The target is a DUF3592 domain-containing protein from Edaphobacter sp.

Target sequence: MAGLVLDVLIEYLCRGITLMIRSIRSMKWPTTNAKVTGSERTSFACEVARISFSYKVADILYEGKQVVPFWSRNSAEQYVRFREPGTTVMVRVNPEDPGKSFLLDRVVSPGAGR

Starting minibinder: SEAEEHKRVALDIFSRQIKILDSLIEEVRKKAETDPEARRLYEAAKANRSIAVELREKVEAAQ

This is the structural model for those sequences.
Amino acid sequence: MAGLVLDVLIEYLCRGITLMIRSIRSMKWPTTNAKVTGSERTSFACEVARISFSYKVADILYEGKQVVPFWSRNSAEQYVRFREPGTTVMVRVNPEDPGKSFLLDRVVSPGAGR
Amino acid sequence: SEAEEHKRVALDIFSRQIKILDSLIEEVRKKAETDPEARRLYEAAKANRSIAVELREKVEAAQ
Repeated sequence: MAGLVLDVLIEYLCRGITLMIRSIRSMKWPTTNAKVTGSERTSFACEVARISFSYKVADILYEGKQVVPFWSRNSAEQYVRFREPGTTVMVRVNPEDPGKSFLLDRVVSPGAGR
Repeated sequence: SEAEEHKRVALDIFSRQIKILDSLIEEVRKKAETDPEARRLYEAAKANRSIAVELREKVEAAQ
């Protein structure tokens, strides 16, 4: 019982830290519009939103994915609900490797919870 | 015991997470003075650090 709760907390922090590192590394990358192609809530140890999106750089189509952890199911559901397939979102794209991107949270941020 | 092993592993993980968060906080601290997005990352890293510290203390206190 205690081990299961501990696994949830460890996963949340690991995913959150990973997301923060990626966010910091992307701070200087230019932004572009992307279209959400997939948006799903899943629950393993912790609640996560899995967002897939596509964008173009120099007329080449790229895809990206981002996993955002949440403390509650309701927060994850709301995040997914505001980002249904077809939704336009903003992403940062690495100019030296356009296959690498980072999803910005213009409506709700993973760490701030708009 | 298995319970004691899980406790020891968890304490180590939280300690490593706190060290990583301290490094991230330092990396963005100056930028956070002038960049609103860096400010949000700074605040998020501090909030997660507080959570990790609290969890480590609770695990240490648990039997």

Every structure and outcome here comes from a model's prediction, and none from an assay.

## Variant 1: H6R

Q: What does H6R do in the binder's first helix?

A: It makes the design more likely to bind, by the model, and becomes the running best. The histidine grazes target L6, while the longer, positively charged arginine grazes target G3. Such faint contacts do not explain the gain.

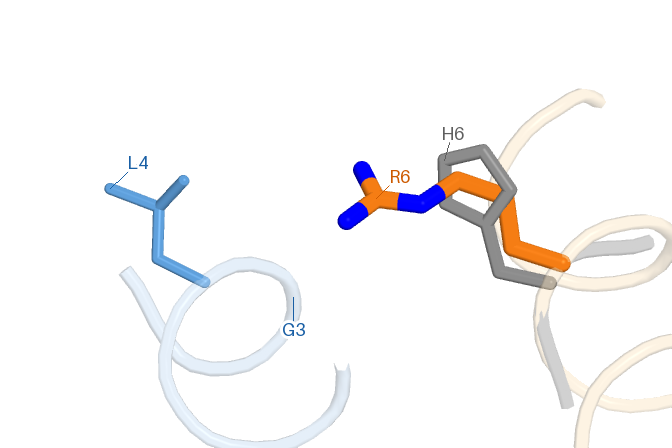
H6R near target G3 and L4, with the old side chain in gray, the new one in orange and target residues in blue. Dashes in these pictures mark polar contacts in a single prediction; the text counts only contacts that most of the models share.

## Variant 2: I20V

Q: Does I20V, one carbon fewer in the first helix, matter?

A: The variant scores level with the running best and is set aside. Isoleucine brushes target I17, and valine brushes target I17 and I21. With so little contact, either greasy side chain seems to serve.

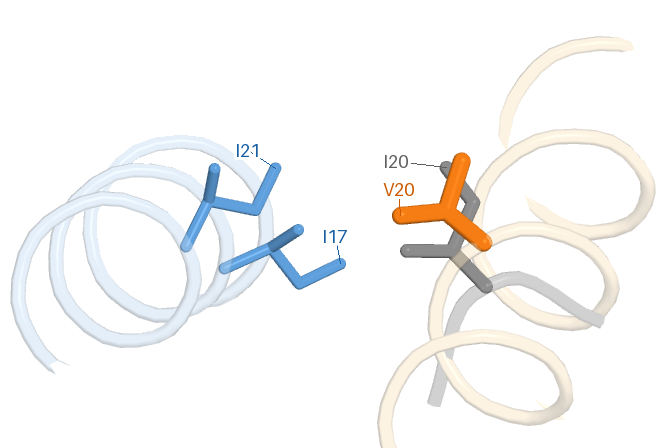
I20V beside target I17 and I21.

## Variant 3: L41N, N48Y and L55Y

Q: How do L41N, N48Y and L55Y fare together along the second helix?

A: This variant is predicted to bind more tightly, and all three are carried forward. Binder L41 lies against target M20, S23 and M27, whereas asparagine hydrogen-bonds to S23 and rests on I24. At binder position 48, tyrosine keeps the contacts with target L13 and M20 and spreads over Y12 and G16, where glycine leaves room for a ring. Binder Y55 meets target L9, as the leucine does. The hydrogen bond and the wider coverage are both plausible contributors, but this variant cannot separate them.

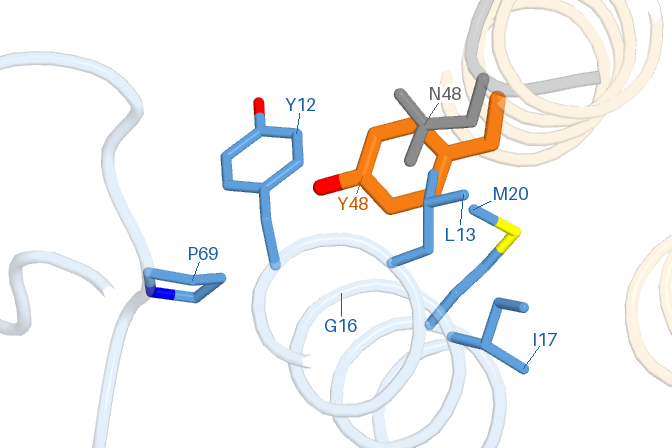
N48Y among target Y12, L13, G16, I17, M20 and P69.

## Variant 4: I25M and A52N

Q: What follows from I25M in the first helix and A52N in the second?

A: The pair scores above the running best, and both stay. Binder position 25 has no lasting contact with the target as either residue. Binder A52 skims target L13, and asparagine skims L13 and I17, while binder Q17 loses its hold on target L13. These shifts account poorly for the gain, and neither replacement can be singled out.

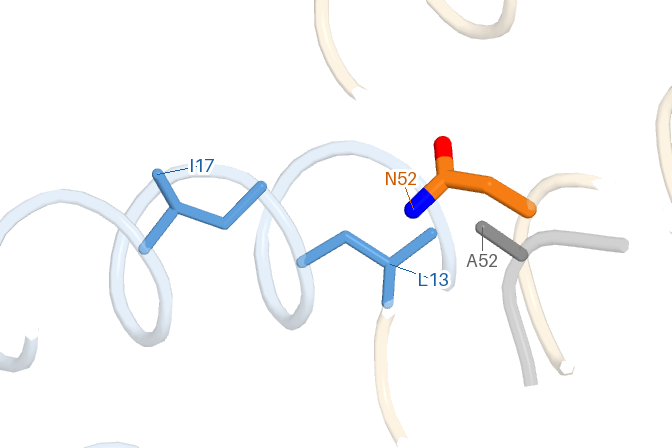
A52N near target L13 and I17.

## Variant 5: L21M, V28I and Y48L

Q: What happens with L21M and V28I in the first helix, plus Y48L in the second?

A: The design is far less likely to bind, by the model, so none is kept. Binder L21 touches target I17 and M20, but methionine retains only I17. Binder position 28 stays on target I24. Leucine at binder position 48 gives up the tyrosine's contacts with target Y12, L13, G16 and M20 and meets I17 instead. Binder L24 also leaves target M20, so poorer coverage of that methionine may matter, though no single replacement can be blamed.

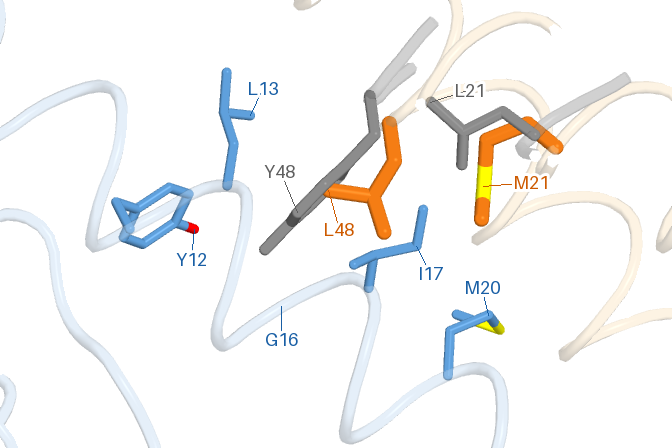
Y48L and L21M with target Y12, L13, G16, I17 and M20.

## Variant 6: L24F

Q: What is the effect of L24F, a ring in the middle of the first helix?

A: It is computed to be strongly unfavorable, and leucine stays. Both side chains press on target M20, I21 and I24, but the neighbors suffer. Binder L21 leaves target M20, binder Y48 leaves target Y12, and binder N41 loses its hydrogen bond to target S23. The bulkier ring probably disturbs how both helices sit.

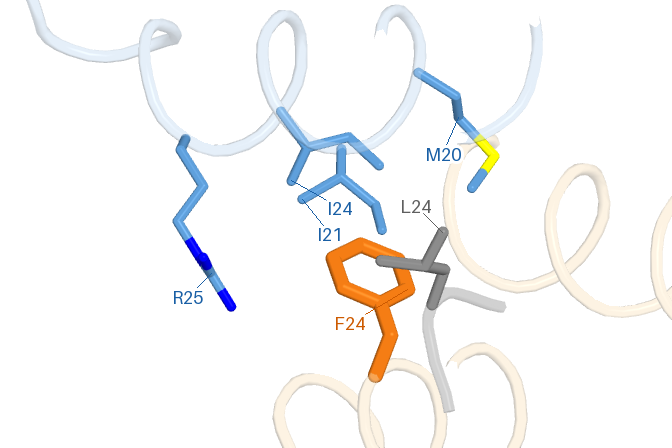
L24F against target M20, I21, I24 and R25.

## Variant 7: V28G

Q: And V28G, which removes a side chain late in the first helix?

A: The variant is predicted to bind much more weakly and is dropped. Valine rests on target I24, and glycine makes no steady contact. Binder L24 also loses target M20, and binder Y48 loses target Y12. A hydrophobic support is gone, and flexible glycine may loosen the helix as well.

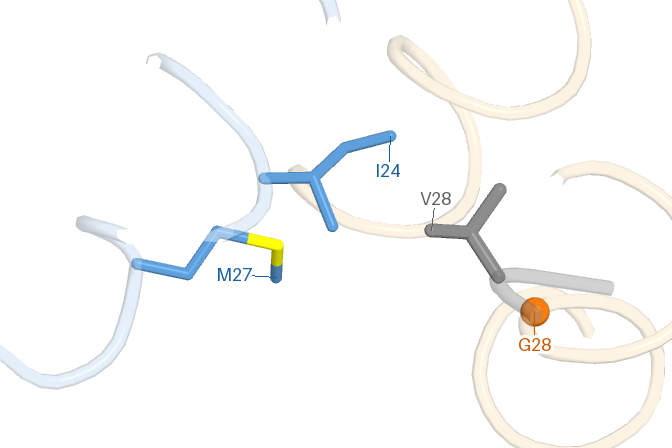
V28G beside target I24 and M27.

## Variant 8: A44K

Q: How does the second helix take A44K?

A: The predicted binding hardly moves, so alanine remains. It only just reaches target M20, while lysine lies against that residue, presumably through its hydrocarbon stem. A closer contact need not bring a computed gain.

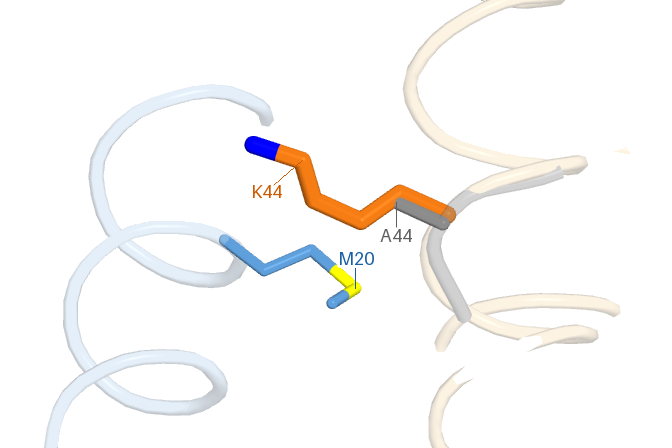
A44K next to target M20.

## Variant 9: E37V

Q: What does E37V do near the start of the second helix?

A: It scores below the running best and is not adopted. Glutamate touches target M27 and forms a salt bridge with target R92. Valine keeps the M27 contact but offers arginine no polar partner, which is the likely cost.

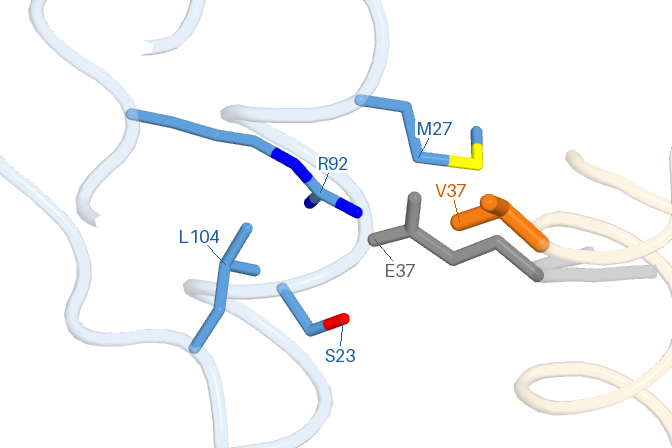
E37V with target S23, M27, R92 and L104.

## Variant 10: V28W

Q: How does the first helix respond to V28W?

A: By the model, the design is far less likely to bind, and valine stays. Valine sits on target I24, but with tryptophan the model cannot place the binder reliably, so no new contacts can be read. Taken with V28G, this suggests the site needs a side chain of modest size.

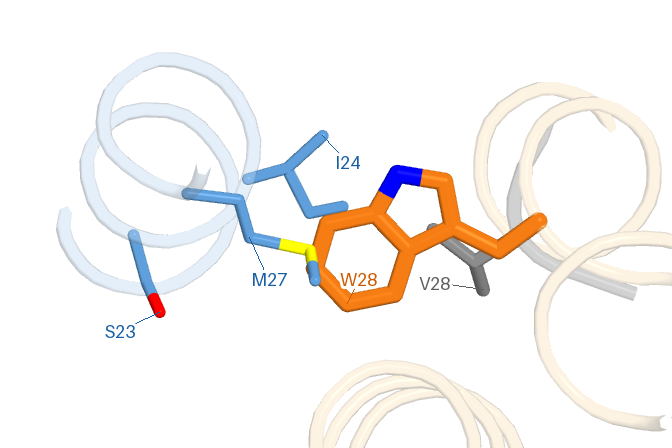
V28W near target S23, I24 and M27.

## Variant 11: Q17N

Q: What comes of Q17N, which shortens an amide in the first helix?

A: It is computed to be favorable and joins the running best. Glutamine and asparagine both lie against target I17. The shorter side chain may fit more easily beside this hydrophobic surface, but the contacts themselves show no reason for the gain.

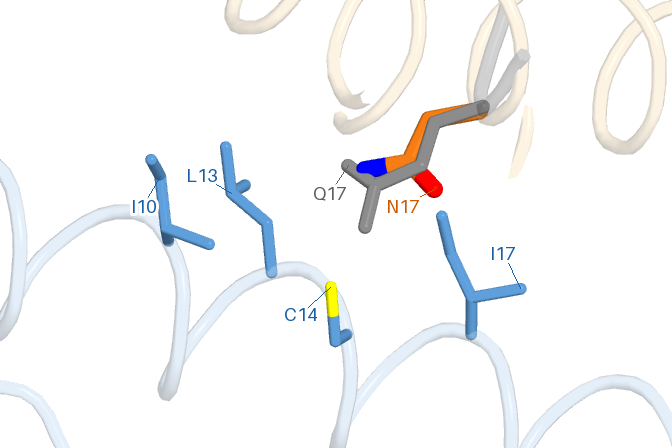
Q17N with target I10, L13, C14 and I17.

## Variant 12: I13V and N41R

Q: What about I13V in the first helix together with N41R in the second?

A: The pair scores far below the running best, and both are discarded. Binder position 13 shifts from target I10 to C14. Arginine at binder position 41 still hydrogen-bonds to target S23, now to its backbone too, but trades target I24 for M27 and brings a positive charge near target R92. Binder F14 also loses target L6 and I10, and binder L21 loses target M20. Repulsion, poorer packing or both could be responsible.

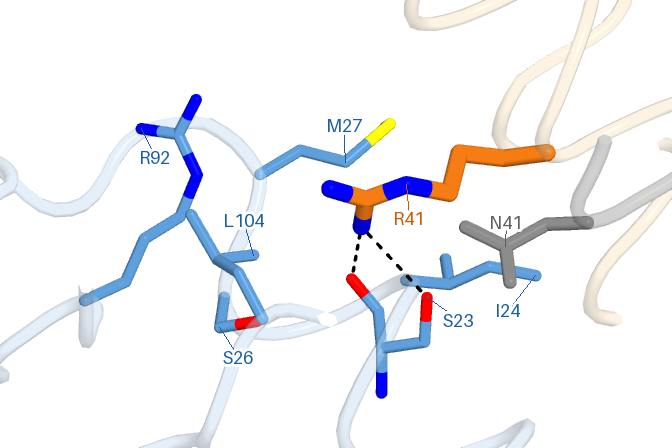
N41R among target S23, I24, S26, M27, R92 and L104.

## Variant 13: E37D

Q: Does the length of the acid matter, as in E37D?

A: The variant scores about the same, and glutamate is retained. Aspartate, one carbon shorter, still forms the salt bridge with target R92. The long, flexible arginine can probably adjust to either partner.

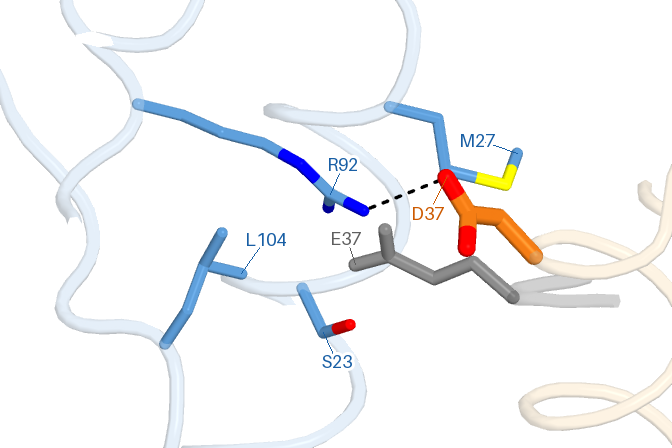
E37D with target S23, M27, R92 and L104.

## Variant 14: E37S

Q: What if E37S puts a small, neutral hydroxyl there?

A: The design is about as likely to bind, by the model, and the running best stands. A hydrogen bond to target R92 replaces the salt bridge. Since aspartate and serine are tolerated and valine is not, a polar partner for R92 appears to matter more than a negative charge.

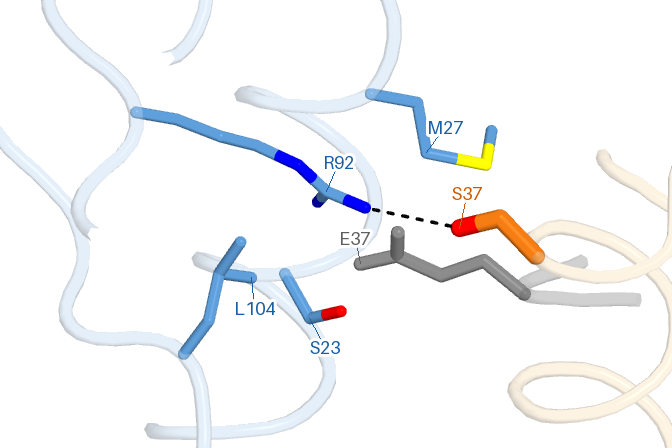
E37S with target S23, M27, R92 and L104.

## Variant 15: R6D, F14W and Y55F

Q: How do R6D and F14W in the first helix fare with Y55F in the second?

A: Predicted binding is much weaker, and none is carried forward. In the running best, binder R6 now forms a salt bridge with target D7, which aspartate, an acid itself, cannot make. Binder F14 spans target L6, L9, I10 and L13, while tryptophan holds only L6. Binder position 55 stays on target L9, and binder V59 loses target L6. The lost charge pair and the reduced packing are both suspects, but neither is tested alone.

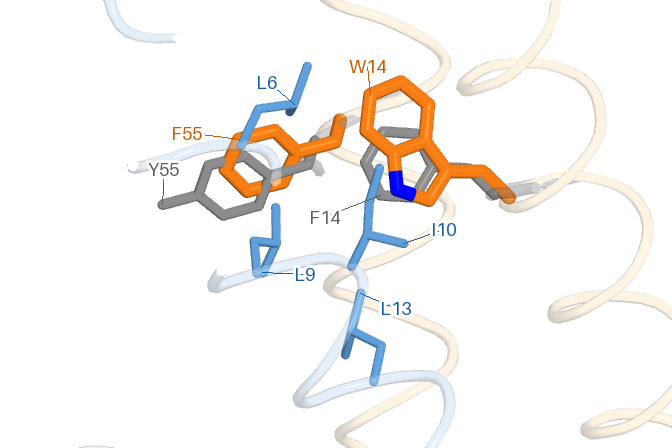
F14W and Y55F with target L6, L9, I10 and L13.

## Variant 16: Y48N

Q: What happens when Y48N restores the starting residue in the second helix?

A: The computed effect is roughly neutral, and tyrosine stays. Asparagine gives up target Y12 and G16, keeps L13 and M20, and adds a hydrogen bond to the backbone of target L13, which may compensate. The ring is therefore dispensable in this setting, and it cannot simply be credited with the gain in variant 3.

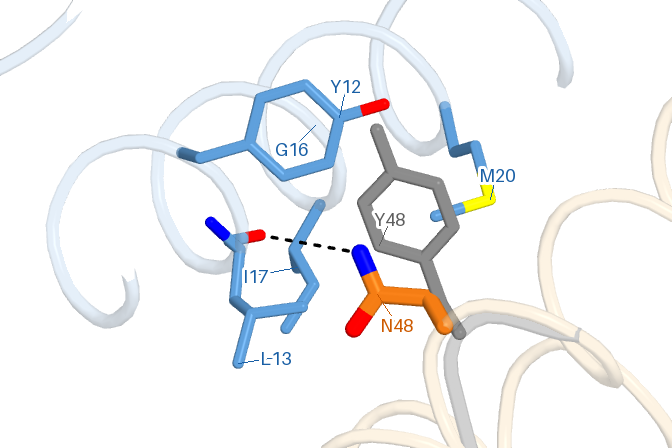
Y48N among target Y12, L13, G16, I17 and M20.

## Variant 17: K31A

Q: What does K31A change at the end of the first helix?

A: It scores on a par with the running best, which keeps its lysine. That residue only grazes target M27 and K28, and alanine has no steady contact. Removing a positive charge near target K28 might seem helpful, but the position is probably too peripheral to matter.

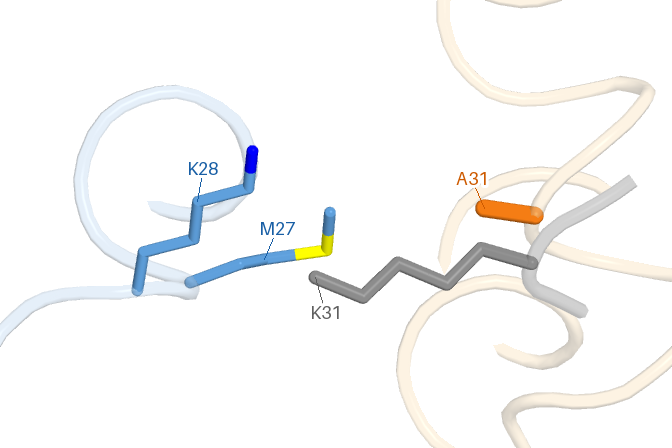
K31A near target M27 and K28.

## What the predictions favor

The best design overall is variant 11, carrying H6R, Q17N, I25M, L41N, N48Y, A52N and L55Y. It scores far above the starting design, and the model is confident of its interface.

Final sequence: SEAEERKRVALDIFSRNIKILDSLMEEVRKKAETDPEARRNYEAAKAYRSINVEYREKVEAAQ

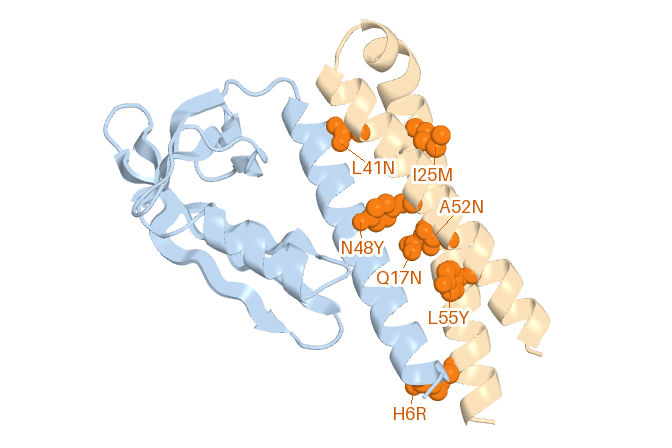
The whole final complex, with the target in pale blue, the binder in pale orange and side chains that differ from the start as orange spheres.

The predictions favor well-fitted hydrophobic side chains along the target's helical face from L6 to I24. Binder I13 and F14 cover target I10, with F14 also reaching L6, L9 and L13. Binder L21 covers target I17 and M20, and binder L24 and V28 converge on target I24. From the second helix, binder I51, Y55 and V59 meet target L13, L9 and L6, respectively. Only L24 and V28 among these are tested singly: the model prefers leucine to phenylalanine at 24, and valine to glycine or tryptophan at 28.

Among polar residues, the predictions favor asparagine over glutamine at binder position 17, and glutamate, aspartate or serine over valine at 37, facing target R92. The best design also pairs binder R6 with target D7, binder E27 with target R25, and binder N41 with target S23. Binder position 48 accepts tyrosine or asparagine, both touching target L13 and M20, while positions 20, 31 and 44 tolerate the replacements tried.

The clearest things to avoid are extra bulk at binder position 24, either size extreme at 28, and a nonpolar residue at 37. An acid at binder position 6, tryptophan at 14, arginine at 41 and leucine at 48 also call for caution, though each is computed to be unfavorable only in combination with other replacements.